A nanobody against hemolysin expression modulating protein

The target was hemolysin expression modulating protein, a small, largely helical protein from Gammaproteobacteria, and the binder was a nanobody. All structures and binding outcomes described here came from computation, and none was measured.

Target sequence: MKFIESIKDKENLQKKYLMRFRRCSSLDTLEKVFDSLRDKLSGKELDAMMSASDHRRAEITHNTLWDKVPASAWRNVK

Starting nanobody: QVQLVESGGGLVQAGGSLRLACIASGRTFGTNAMAWFRQAPGKEREFVAAIRILRPYPYYGESVKGRFTISRDNAKNTVYLQMNRLKPEDTAVYFCAALDLYGSSSIKSDDAEFWGQGTQVTVSS

The predicted pose of the binder on its target:
Amino acid sequence: MKFIESIKDKENLQKKYLMRFRRCSSLDTLEKVFDSLRDKLSGKELDAMMSASDHRRAEITHNTLWDKVPASAWRNVK
Amino acid sequence: QVQLVESGGGLVQAGGSLRLACIASGRTFGTNAMAWFRQAPGKEREFVAAIRILRPYPYYGESVKGRFTISRDNAKNTVYLQMNRLKPEDTAVYFCAALDLYGSSSIKSDDAEFWGQGTQVTVSS
Repeated sequence: MKFIESIKDKENLQKKYLMRFRRCSSLDTLEKVFDSLRDKLSGKELDAMMSASDHRRAEITHNTLWDKVPASAWRNVK
Repeated sequence: QVQLVESGGGLVQAGGSLRLACIASGRTFGTNAMAWFRQAPGKEREFVAAIRILRPYPYYGESVKGRFTISRDNAKNTVYLQMNRLKPEDTAVYFCAALDLYGSSSIKSDDAEFWGQGTQVTVSS
């Protein structure tokens, strides 16, 4: 139960930060928000934010929104 | 095609140090993280450490926290594992892996898309 709840909490945190990053339409803006959050966050919240930032970098790079980034998309993300 | 080549393994006395390297060649961007796993004889493959490729951020298995440091040289597509204060229980074949940490709640060997052939680390008492 605790393990399943921890997974759900991280997924919810990741979605929270993805929606925040979806306000960013450029990589430059995304990186500024990312740097600020990285300085403030720790633990599971930081981990969730790191995952969401990579997701949004992939979306901006490909000009496409995804629920799950396809594995092939990572080839072009910087 | 991604190829992962490990190096730096060997025999060392307990308390000593080793530095492993994993060099990625070919297409290196099918995944968003690189990791080290290890497997001792008769045991399951165990997560050791991982690092995100796009913006470096390290993760460590509980048994190695504070002793091992993972790092990346983006210019050379190389990931390092600095292993300090080695113990006999660190004896294993160490495998480099490329994997996707996006969306994953834990780091598992099942998440690895590519594996190296492994490098032997032996820590004598």

The site spanned several target helices and nearby loops. It offered acidic side chains (E11, E31, D47, D54), basic ones (K10, R57, K68, R75) and nonpolar surface (F3, F34, L46, M50, W74, V77). Numbering runs sequentially along each chain, without an antibody numbering scheme. Each variant was compared with the baseline, the best design up to that point, which was initially the starting nanobody.

Y59L, in the binder's CDR2, made predicted binding much weaker. The tyrosine had rested against target D47 and formed a hydrogen bond with it. Leucine has no hydroxyl to offer a carboxylate, which may explain the loss. The variant could not be placed reliably on the target, so its own contacts were unknown.

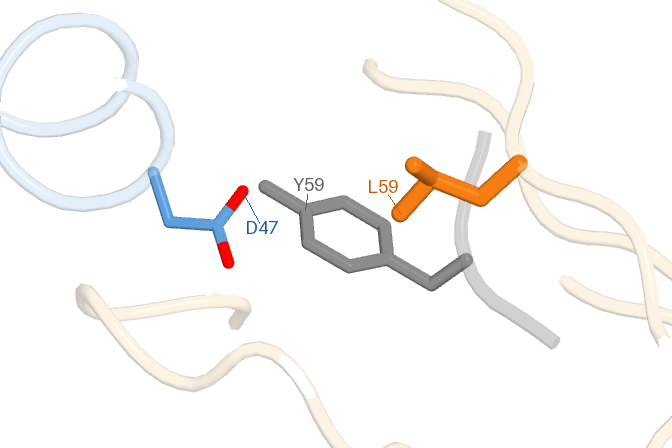
Y59L near target D47, with the old side chain in gray, the new one in orange and target residues in blue. Here and below, any dashes link polar atoms that lie close in one sampled model; a bond that most other predictions lack is treated as absent in the text.

R55H, also in CDR2, was predicted to impair binding severely. The arginine had formed a salt bridge with target E31, hydrogen bonded to the backbone of target K78 and lain against target F34 and R57, despite sharing the latter's charge. Histidine is shorter and mostly neutral, so it probably could not span these partners. No dependable binding geometry emerged.

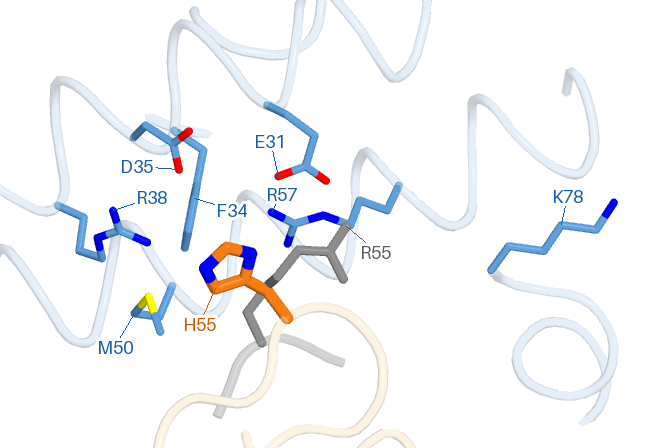
R55H with target E31, F34, R57 and K78.

With D100S, in CDR3, computed binding went down sharply. The aspartate had only grazed target W74, and the serine variant's placement was uncertain. So slight a contact did not explain so large a loss.

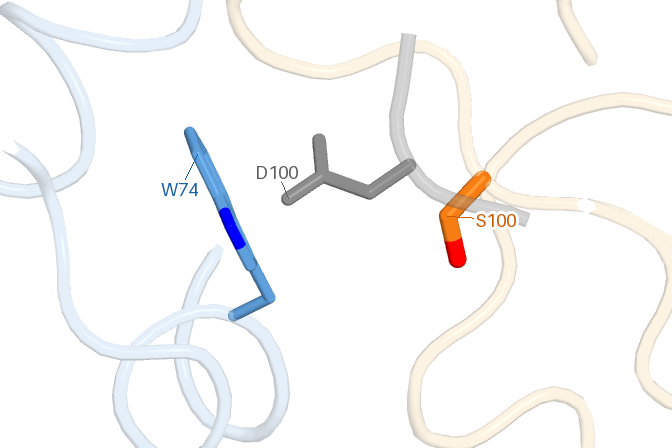
D100S beside target W74.

L54I, in CDR2, came out behind in the prediction. The leucine had nestled among target D54, W74, V77 and K78. Isoleucine is just as nonpolar but branches closer to the backbone, so shape was the likely problem, although the variant gave no trustworthy complex to inspect.

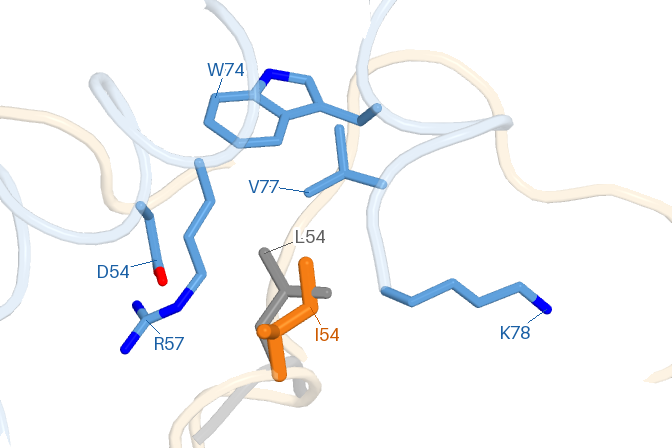
L54I laid onto the earlier design's pose, with target D54, W74, V77 and K78.

R55Y was expected to reduce affinity greatly, and its position on the target was unresolved. Tyrosine could in principle lie against target F34 and donate a hydrogen bond, but it cannot replace the salt bridge to target E31. A large polar side chain was apparently not enough.

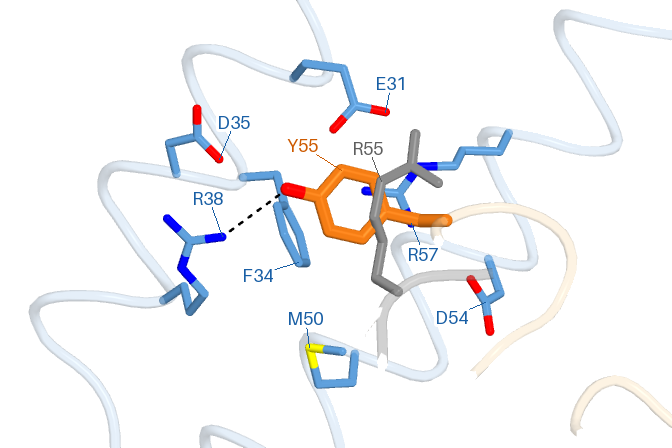
R55Y with target E31, F34 and R57.

Predicted binding was also far weaker with D100L, which yielded no reliable complex. A nonpolar side chain might seem a good neighbor for target W74, yet leucine fared as poorly as serine. This suggested that the carboxylate itself mattered, perhaps to the shape of CDR3.

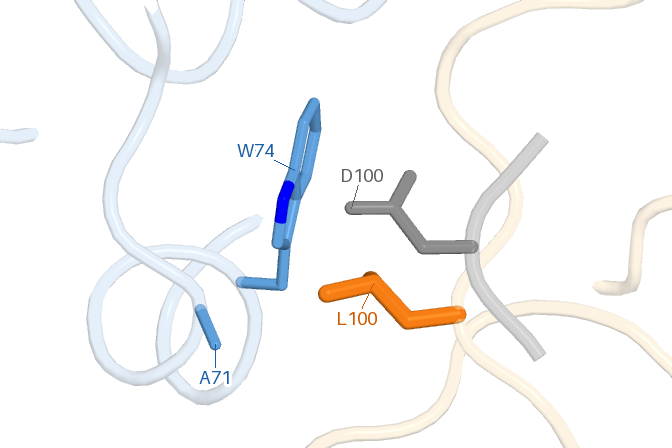
D100L near target A71 and W74.

Y59P fell far behind in the prediction, with no clear docking arrangement. Like leucine, proline gave up the hydroxyl and ring that had met target D47, and it also restricts the backbone. The loss common to both mutations pointed to the tyrosine's contact with that aspartate.

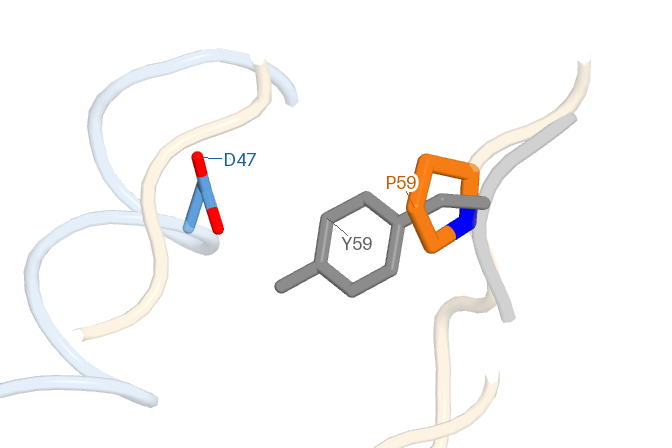
Y59P laid onto the earlier design's pose, with target D47.

S105A, in CDR3, was predicted to improve binding. Serine and alanine both made only glancing contact with target K10, and the differences lay elsewhere: binder D100 gained a hydrogen bond to target W74, while binder R52 lost its salt bridge to target D47. Removing the hydroxyl may have let the loop settle differently, though the local contacts did not explain the gain. This variant became the baseline.

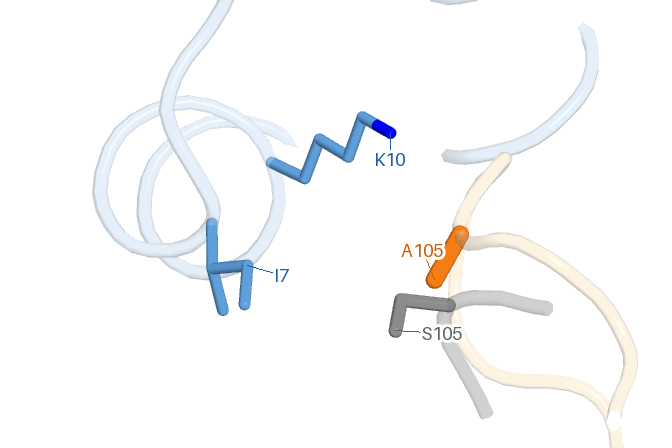
S105A near target I7 and K10.

On that background, R55L sent computed binding steeply down and left the complex ill defined. Leucine could suit the ring of target F34, but it offers nothing to target E31 or the K78 backbone. Together with histidine and tyrosine, it suggested that this position needed arginine's reach and positive charge.

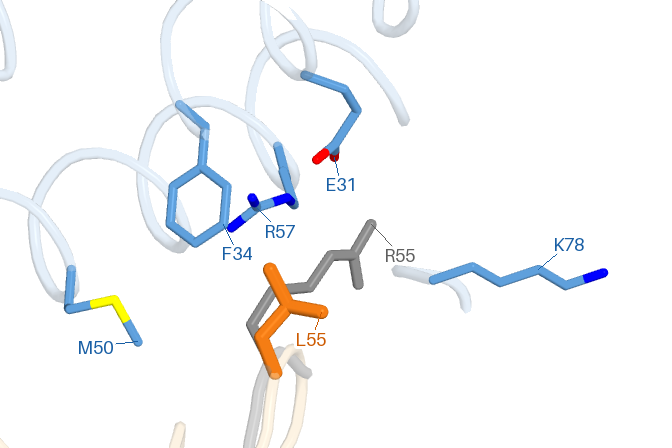
R55L laid onto the earlier design's pose, with target E31, F34, R57 and K78.

N32D, in CDR1, made predicted binding weaker. Aspartate lay against target W74 just as asparagine had. Binder Y102 gained contact with target Q14, and the backbone of binder S104 hydrogen bonded to target K10. However, the salt bridge from binder R52 to target D54 disappeared, as did the D100 hydrogen bond to W74 and Y102's contact with target K68. The added negative charge may have been unwelcome in a region already holding target D54 and binder D100.

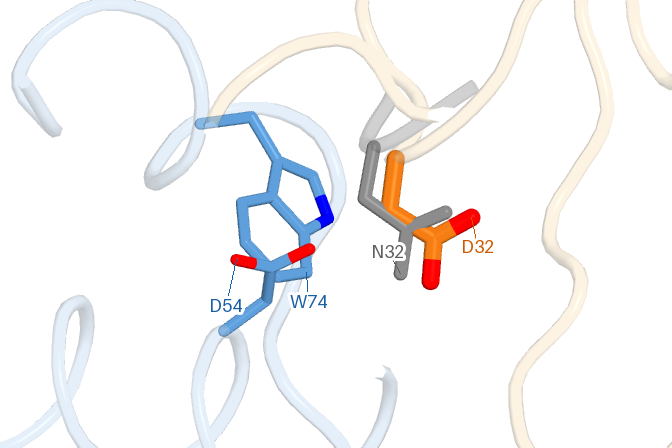
N32D with target D54 and W74.

G103H, in CDR3, was expected to enhance affinity. The glycine backbone had hydrogen bonded to target Q14 and S51, whereas histidine lay against target E11 and hydrogen bonded to it. The backbone of binder Y102 now bonded to Q14, and binder S104 gained a hydrogen bond to target D47. An imidazole is a good partner for a carboxylate, and the gain plausibly came from both this contact and the rearranged loop. The mutation joined S105A in the baseline.

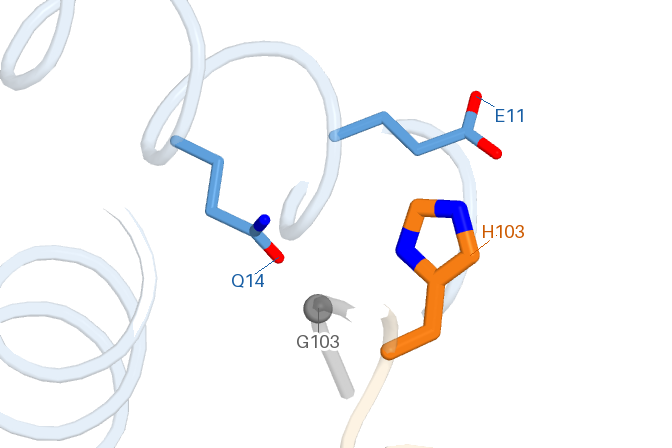
G103H with target E11 and Q14, the old binder laid onto the new pose.

R55H, tried on this new baseline, again came out far behind in the prediction, without a credible placement. The arginine had still been bridging to target E31 and bonding to the K78 backbone. The new CDR3 contacts evidently could not make up for its removal.

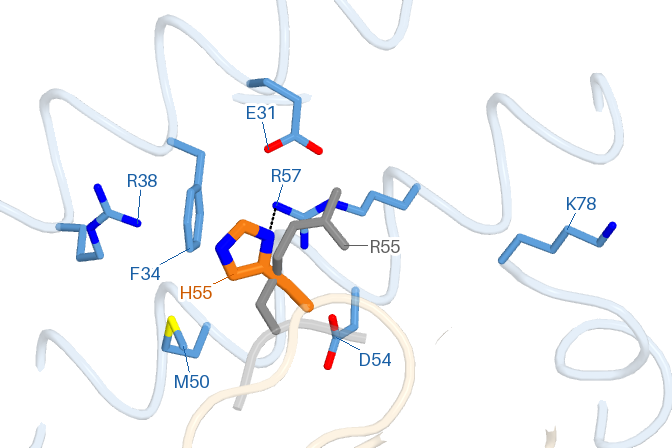
R55H with target E31, F34, R57 and K78.

When L54I was repeated, predicted binding was much weaker, a larger setback than before. The leucine had kept its place among target D54, W74, V77 and K78, while the isoleucine variant again had no well-defined position. The result reinforced the inference that this spot selected for shape as well as hydrophobicity.

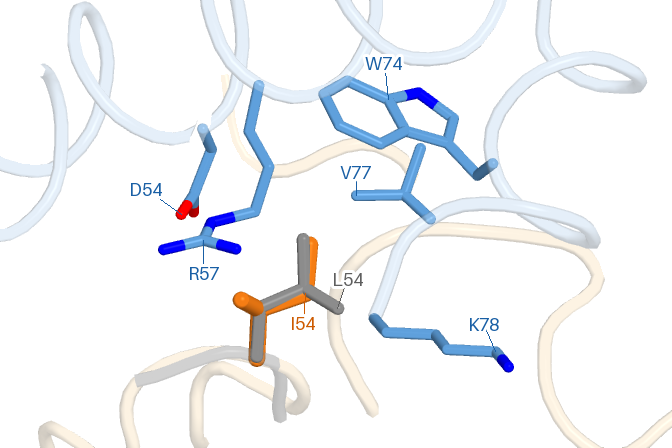
L54I with target D54, W74, V77 and K78.

G30I, in CDR1, left computed binding about the same. Glycine had brushed target A71, W74 and R75, and isoleucine made fuller contact with R75. There was apparently room for a larger side chain, but covering part of that arginine brought no clear benefit, and the mutation was not kept.

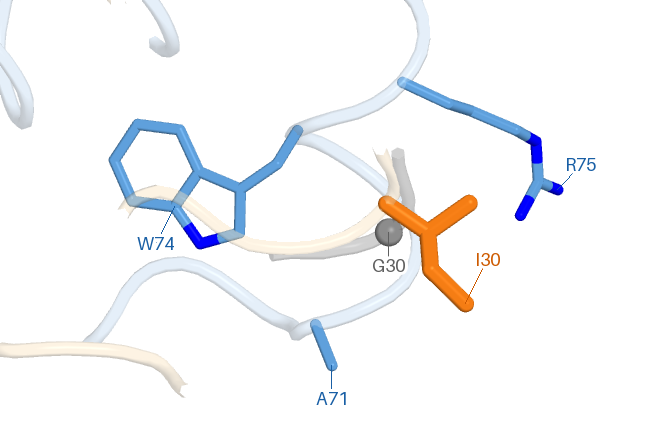
G30I near target A71, W74 and R75.

R52H, in CDR2, was predicted to impair binding heavily. The arginine had lain along target M50 and S51, hydrogen bonded to S51 and formed a salt bridge with target D54. The shorter, largely uncharged histidine probably could not do all of this, though the variant's placement was too uncertain to tell.

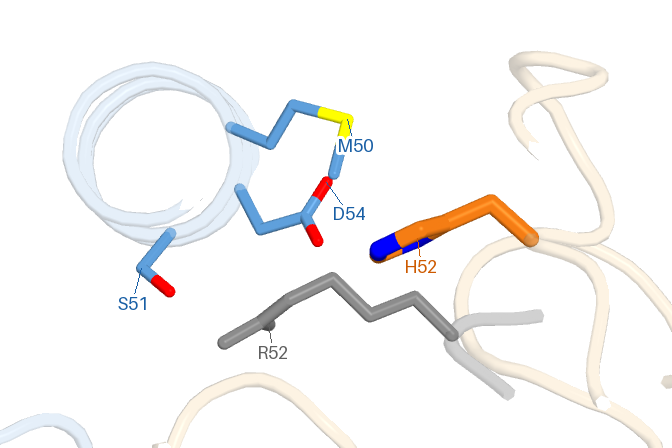
R52H with target M50, S51 and D54.

With S106Y, in CDR3, computed binding dropped a long way. Both side chains lay against target F3. Binder Y102 gained contacts with target H55 and W74, but target D47 lost its hydrogen bond from binder S104 and its contact with binder Y57, and binder R52 came near the like charge of target K10. Pairing aromatic rings is often favorable, but here the extra bulk seems to have shifted the interface.

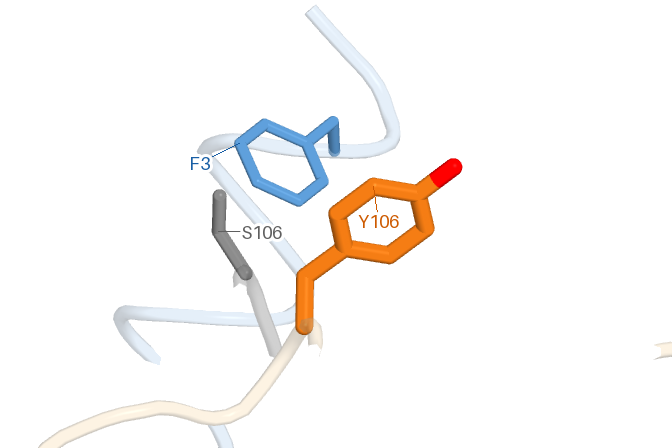
S106Y beside target F3.

D100L, repeated on the current baseline, was once more expected to reduce affinity greatly and gave no dependable complex. The aspartate now hydrogen bonded to target W74, which a leucine side chain cannot do. That bond could be only part of the explanation, since serine and leucine had both fared badly before it appeared.

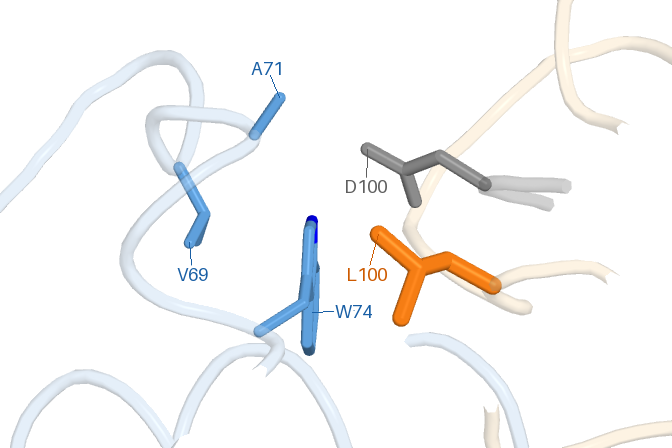
D100L near target V69, A71 and W74.

The best design overall was G103H/S105A. Its predicted binding was far stronger than that of the starting nanobody, although its modelled interface was only moderately certain.

Final nanobody: QVQLVESGGGLVQAGGSLRLACIASGRTFGTNAMAWFRQAPGKEREFVAAIRILRPYPYYGESVKGRFTISRDNAKNTVYLQMNRLKPEDTAVYFCAALDLYHSASIKSDDAEFWGQGTQVTVSS

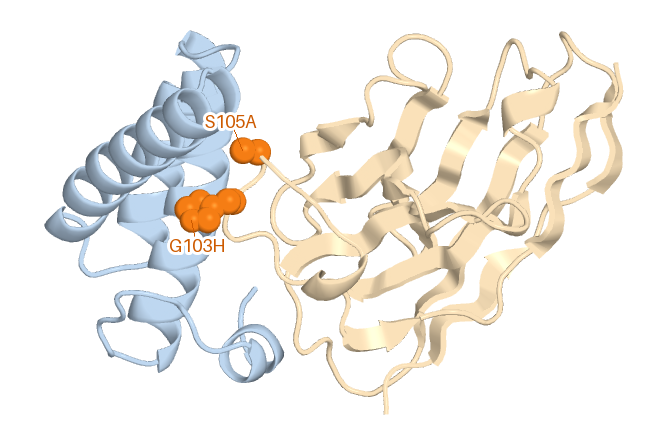
The final complex, with the target in pale blue, the binder in pale orange and the side chains changed by G103H/S105A as orange spheres.

Against this target, the predictions favored a CDR2 that met acidic residues with long cations and hydrogen bond donors: binder R52 for target D54, binder R55 for target E31 and binder Y59 for target D47. They also favored leucine at binder position 54, fitted against target W74 and V77. In CDR3, they preferred aspartate at 100 beside target W74, histidine at 103 for target E11, alanine over serine at 105 and a small serine at 106 next to target F3. They argued against replacing either arginine with a shorter or neutral residue, giving up the tyrosine at 59 or the carboxylate at 100, putting isoleucine at 54, adding negative charge at 32 or placing a bulky ring at 106. Extra nonpolar bulk at binder position 30 was tolerated but brought no predicted gain.